Design review of a nanobody against enterobactin synthase component B

The starting design is a nanobody (VHH) that sits with its CDR2 and CDR3 against a patch of loops and helical residues on bacterial enterobactin synthase component B.

Target sequence: MKKGKSHDKVRYAFLVCDMLNDFVKEGAALEVPRARTIIGNMKKELKKARKNRIPVIYCCDAHKNSDPEFNLWPRHAVRGTDGALVIEQLRPQKRDYRVQKTSYSCFYKTSLDRILKKLGITHVIITGVVTNICVLYTAADAYMRGYKIVVPDHCVAALTIREHQFALQQMKRIFHANVISVL

Starting design: QVQLQESGGGLVQAGGSLRLSCTTSGRTLSTYTMSWFRQAPGEEREFVGAIRWSGRRTYYADSVKGRFTISRDNAKNTFYLQMNSLKTEDTAVYYCAASGGFGPYLPSGYDYWGQGTQVTVSS

Structure prediction before any mutation:
């Protein structure tokens, strides 16, 4: 008998978290200055991902003006504003997937898990900002849902080096993420 | 060790102005978000306003917007709260605080705190 469908193969998805004007641009509402240092790396990795037909999913904060999160944080990424747009250098393409979120994890009350399951994804490459916030909690949710996790450390950024390094170590040791310096 | 020291508190009549100062010592906090909080008797600490490390972004609680202005002088390691058009409800102990993070509206987001300075606004 032929070996049939008993072994699922590795299928990657490439997540871009919150590379929005309100996080990346100088002077922005919740500016992360180190986010500008990863743009070039992300452009290269996205080009490779698309060339290899890896699905690209943009996971973006998208708040209403009345969002209760603004009781905790300054206004940012408000729907319909420039601040909620992905930065021009990483502009989503027509075939890319887009997920709007109102909280930290890209999975929380979003279509992300449904999209990943439909695509048969086994491994999630998590990139963007903020390493110790949206990236970390997206990795936690991915782990708890049985996904394998890859984090290219040159494609994630946080406000401080200490928070960045802690989050990477947490993802590596607790969520068993493959934290790599080159894809 | 980082220390924050407020000064400039006192008694002022409603409609008046007062300027608070917060001096930092120990390590440089030039990459920190600096914030003012206040606490009236029997109340929880309330966010007043913040200034990001770059000095380019300030934000304020709705109750003080338009009346209070935050600024910083990195050369003097000093952080200011200019309070205009003071109201009796502005009476509180005012605290300066520092966060290595984004500076949320809640006290739990702050690494360092001053001991506070009393502001009393009389009618």
């Amino acid at each position: 008998m032929k070996k049939g469908k008993s072994h699922d193969k590795v299928r990657y998805a490439f997540l871009v978290c919150d590379m929005l004007n309100d996080f990346v641009k100088e002077g922005a509402a919740l500016e992360v200055p180190r986010a500008r240092t990863i743009i070039g790396n992300m452009k290269k990795e996205l080009k490779k991902a698309r060339k290899n037909r890896i699905p690209v999913i943009y996971c973006c904060d998208a708040h209403k003006n009345s969002d209760p999160e603004f009781n905790l944080w300054p206004r940012h990424a408000v729907r319909g504003t420039d601040g909620a747009l992905v930065i021009e250098q990483l502009r989503p393409q027509k075939r890319d997937y887009r997920v709007q979120k109102t909280s930290y994890s890209c999975f929380y009350k979003t279509s992300l898990d449904r999209i990943l399951k439909k695509l048969g994804i086994t491994h999630v490459i998590i990139t963007g900002v903020v390493t110790n916030i949206c990236v970390l909690y997206t990795a936690a949710d991915a782990y708890m849902r049985g996904y394998k996790i890859v984090v290219p450390d040159h494609c994630v950024a946080a406000l401080t080096i200490r928070e960045h390094q802690f989050a990477l170590q947490q993802m590596k040791r607790i969520f068993h993420a493959n934290v790599i310096s080159v894809l | 060790q980082v220390q924050l020291q407020e000064s400039g508190g006192g008694l002022v009549q409603a409609g008046g102005s007062l300027r608070l100062s917060c001096t930092t010592s120990g390590r440089t906090l030039s990459t920190y978000t600096m914030s003012w909080f206040r606490q009236a008797p029997g109340e929880e600490r309330e966010f007043v306003g913040a200034i990001r490390w770059s000095g380019r972004r300030t934000y304020y609680a709705d109750s003080v917007k338009g009346r209070f202005t935050i600024s910083r002088d990195n050369a003097k390691n000093t952080f200011y709260l200019q309070m205009n058009s003071l109201k009796t409800e502005d009476t509180a102990v005012y605290y300066c605080a520092a966060s290595g993070g984004f500076g949320p509206y809640l006290p739990s987001g702050y690494d360092y705190w001053g001991q506070g300075t009393q502001v009393t606004v009389s009618s």

Numbering runs sequentially along each chain, not by an antibody scheme. All structures and changes in binding here are computed, not measured.

In CDR3, binder F102 rests among the target's hydrophobic L30, V32, W73, V130, I133 and L159. Binder Y105 lies along target F70 through P74 and forms a backbone-to-backbone hydrogen bond with L72, while binder P104 and L106 touch target W73 and L72, respectively. In CDR2, R52 hydrogen-bonds to the target backbone at A29 and E31, W53 covers target P33 and L159, R56 forms a salt bridge with target E26, R57 meets target A29, and Y59 meets target P74. Each round mutates the baseline, the best binder design so far.

In round 1, the R56->N + F102->L + Y105->L variant is predicted to bind about as well as the baseline. N56 gives up the salt bridge, L102 keeps only target L30, W73 and L159, and L105 loses target F70 and P74 but retains the backbone bond. The contacts do not explain why these losses cost so little.

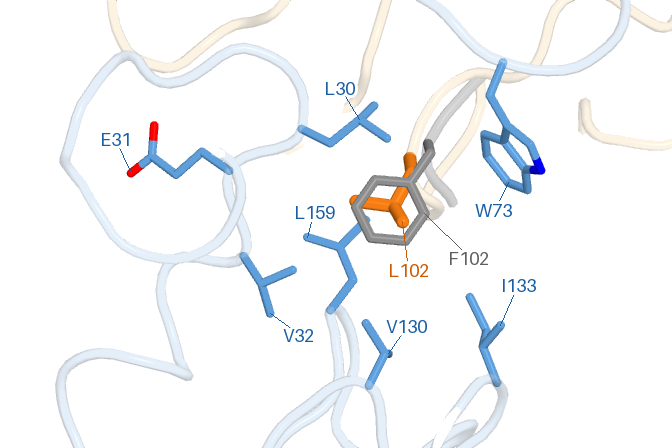
F102->L, with the old side chain gray, the new one orange and target residues, including L30, V32, W73 and L159, blue. Only one of the repeated predictions is pictured each time, with dashes for its possible hydrogen bonds; the text counts only contacts that most of the models share.

With W53->Y + Y105->D in round 2, predicted binding gets far worse. The binder cannot be placed reliably. A carboxylate beside target L72 and W73 may be costly to shield from water, but the smaller ring at binder position 53 could also contribute.

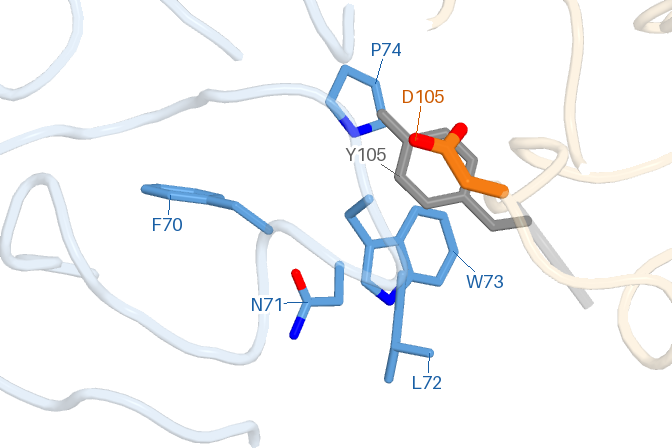
Y105->D beside target F70 through P74.

The expected effect of G100->Q + G101->S + Y105->F in round 3 is that binding gets neither stronger nor weaker. Q100 leans on target T160, S101 grazes target W73 and L159, and binder R57 gains a hydrogen bond to the backbone of target G27. F105, lacking the hydroxyl, loses target F70 and N71. Gains and losses may cancel.

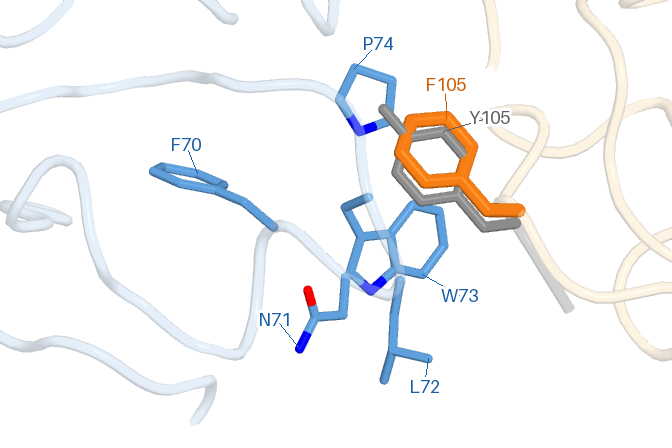
Y105->F beside target F70 through P74.

Round 4's variant, G100->P + F102->M, is a worse predicted binder than the baseline. P100 touches target T160 and binder Y59 gains a hydrogen bond to target A29, but M102 holds only target L30 and W73. Poorer filling is not a full explanation, since the leucine variant also shed contacts; proline's constraint on the loop may matter too.

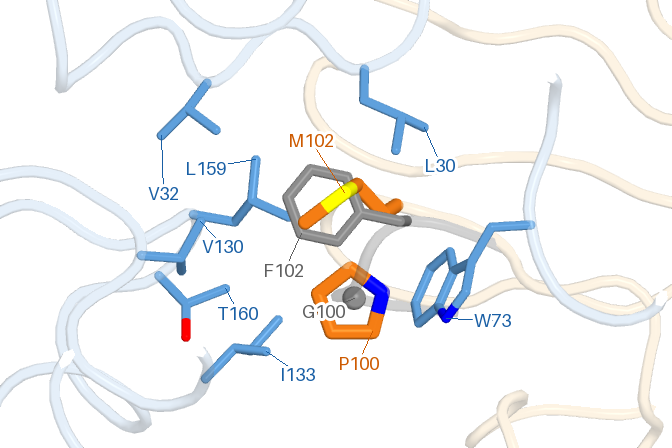
G100->P + F102->M near target L30, W73, L159 and T160.

When it comes to R56->V + Y105->F in round 5, modelled binding stays about where it was. V56 leaves target E26, F105 leaves target F70, and binder F102 slips off target V130, while binder R57 and Y59 gain hydrogen bonds to the target backbone. The salt bridge again looks dispensable.

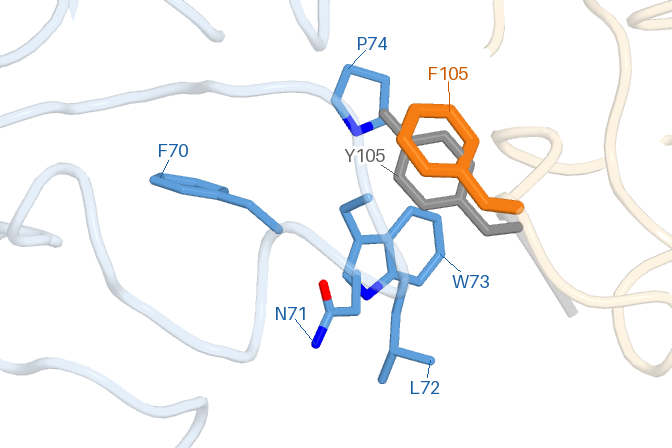
Y105->F with target F70, N71, L72, W73 and P74.

The computed effect of G100->Y + G101->I in round 6 is much weaker binding. Both glycines only brushed the target near L159, and the variant has no dependable pose. Two bulky side chains may crowd this spot or prevent a backbone shape that glycine allows.

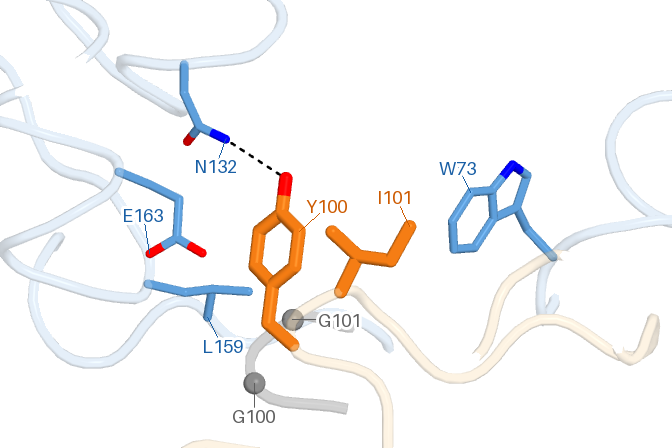
G100->Y + G101->I near target W73, N132, L159 and E163.

In round 7, the F102->Y + Y105->H variant is predicted to be a worse binder than the baseline, which is still the starting design. Its placement is too uncertain to read contacts. Both mutations bring more polar rings to largely hydrophobic surfaces, a plausible cost.

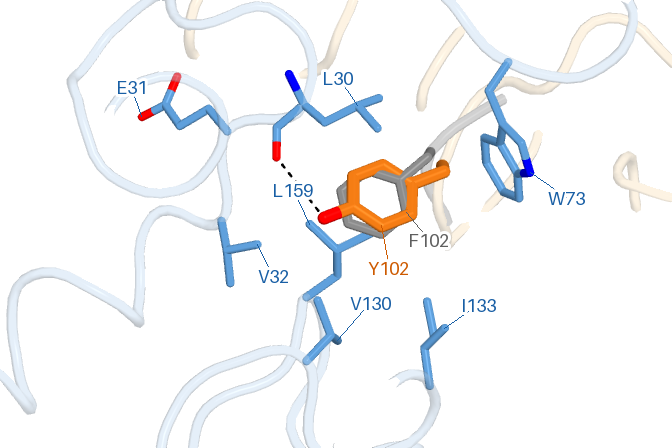
F102->Y among target L30, V32, W73, V130, I133 and L159.

With Y105->F + L106->W in round 8, predicted binding gets better, and both mutations enter the baseline. F105 keeps the backbone bond and target L72, W73 and P74. Where L106 touched only target L72, the broad indole also reaches W73. Binder R57 adds contact with target A28, and binder Y59 hydrogen-bonds to the backbone of target A29. Earlier variants with F105 were neutral, which hints at the tryptophan, though it is not tested alone.

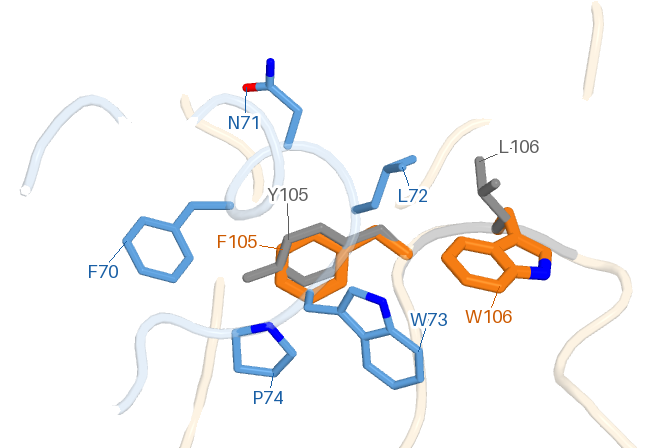
Y105->F + L106->W beside target F70 through P74.

The expected effect of F102->M + F105->Q in round 9 is that binding gets far weaker. M102 loses target V130 and I133. Q105 loses target P74 but adds hydrogen bonds to the backbone of F70 and N71. Those bonds apparently cannot make up for removing both aromatic rings, perhaps because an amide already bonds well with water.

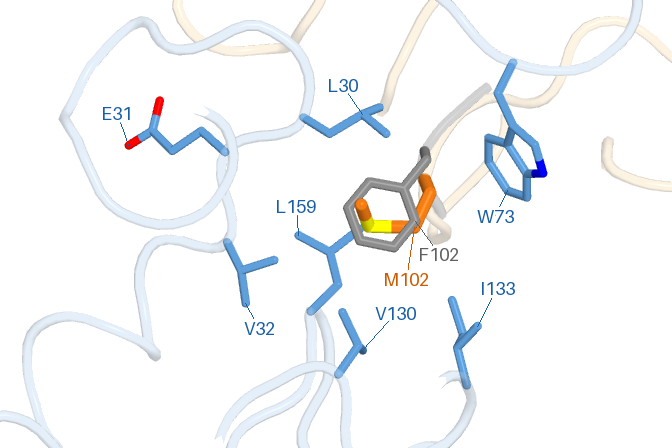
F102->M among target L30, V32, W73, V130, I133 and L159.

Round 10's variant, Y59->L + F105->Y, is modelled as a far worse binder than the baseline. No trustworthy pose emerges. Leucine cannot make Y59's side-chain hydrogen bond to target A29 and may fall short of P74. Tyrosine at binder position 105 was accommodated at the start, so suspicion leans toward L59, although Y105 now has W106 as its neighbour.

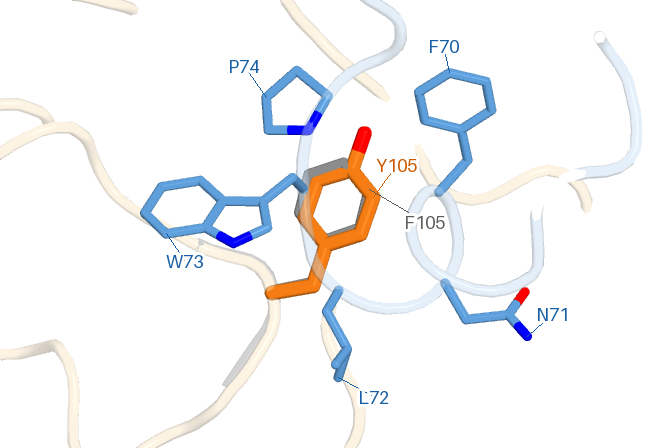
F105->Y beside target F70 through P74.

As for Y59->I + F102->Y + P104->V in round 11, computed binding gets far worse. The new contacts cannot be established. The variant removes the ring against target P74, brings a hydroxyl to the hydrophobic cluster and replaces the proline against target W73. The first two changes echo earlier setbacks, but their effects cannot be separated.

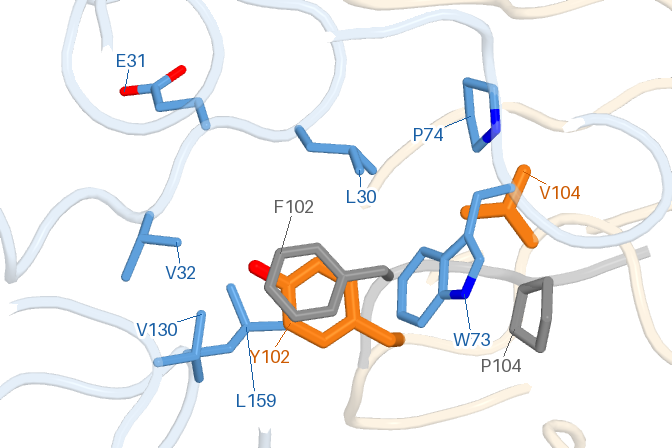
F102->Y + P104->V near target L30, V32, W73, P74 and L159.

The predicted effect of W53->F + R57->N in round 12 is stronger binding, and both mutations are carried forward. F53 stays on target P33 and trades L159 for E31. N57 keeps arginine's hydrogen bond to the backbone of target G27, adds one to A28, and nestles against G27 through A29. Binder F105 also picks up target N71. A short amide seems well suited to this stretch of backbone, though either mutation could supply the gain.

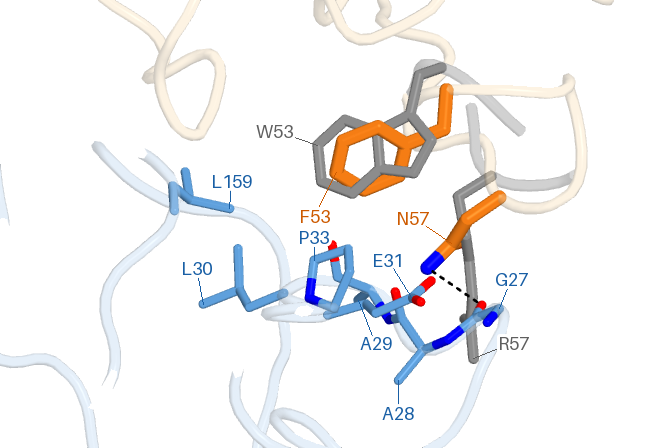
W53->F + R57->N near target G27, A28, A29, E31 and P33.

In round 13, the F53->K + G101->F variant is expected to bind far worse than the baseline. It settles into no reliable position. Lysine removes the ring that lay on target P33, while phenylalanine adds bulk where glycine skimmed target L159. Either could disrupt the fit.

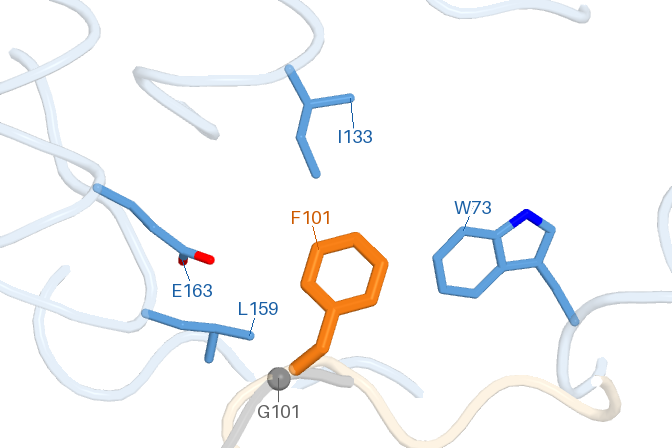
G101->F near target W73, I133, L159 and E163.

With Y59->F + P104->Y in round 14, modelled binding gets worse. F59 keeps target P74 and adds A29, and binder Y104 still touches target W73. The losses lie elsewhere: binder F102 leaves target V130 and I133, and binder N57 leaves target A29. The mutations may shift how the loops sit.

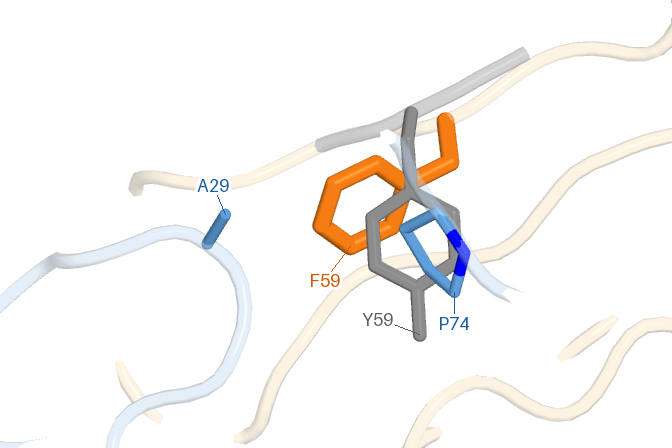
Y59->F beside target A29 and P74.

The expected effect of G100->A + G103->P + P104->I in round 15 is that binding gets stronger, so all three join the baseline. A100 remains at the fringe, and I104 keeps the contact with target W73. G103 had no lasting contact, whereas P103 rests on target L30 and P74. Binder N57 loses target A29. The added nonpolar contact and a possibly better preorganized loop could explain the gain, but no mutation is isolated.

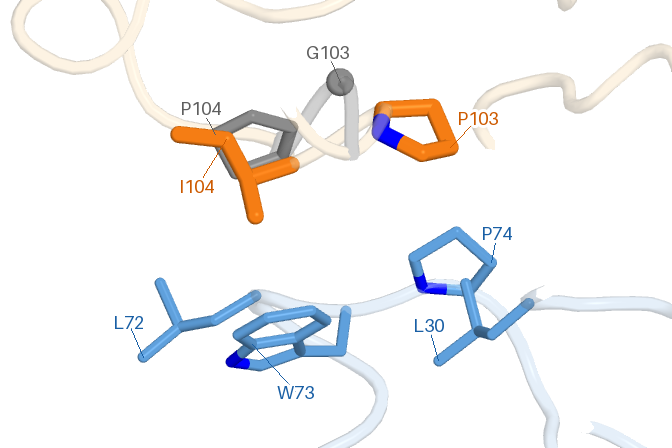
G103->P + P104->I near target L30, L72, W73 and P74.

The round 15 design is the best overall, carrying W53->F + R57->N + G100->A + G103->P + P104->I + Y105->F + L106->W. It is predicted to bind far better than the start, with moderate confidence in the modelled interface.

Final design: QVQLQESGGGLVQAGGSLRLSCTTSGRTLSTYTMSWFRQAPGEEREFVGAIRFSGRNTYYADSVKGRFTISRDNAKNTFYLQMNSLKTEDTAVYYCAASAGFPIFWPSGYDYWGQGTQVTVSS

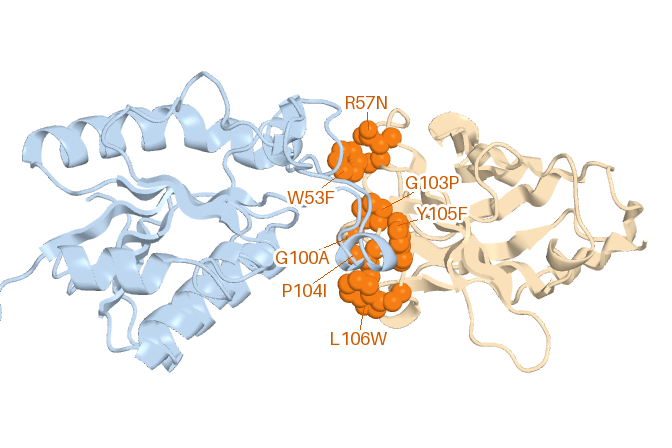
The final complex, with the target pale blue, the binder pale orange and side chains that differ from the start as orange spheres.

The predictions favor a hydrophobic CDR3 gathered around target W73: binder F102 in the cluster that includes target V130 and I133, P103 paired with I104, and aromatic rings at binder positions 105 and 106, with the backbone bond to target L72 intact. In CDR2 they favor rings at 53 and 59, against target P33 and P74, and hydrogen bonds to the target backbone from binder R52, N57 and Y59. The salt bridge from binder R56 appears optional. Because mutations came in groups, the things to avoid are inferences: large side chains at binder position 101, methionine or tyrosine at 102, aspartate, glutamine or histidine at 105, and aliphatic replacements at 59.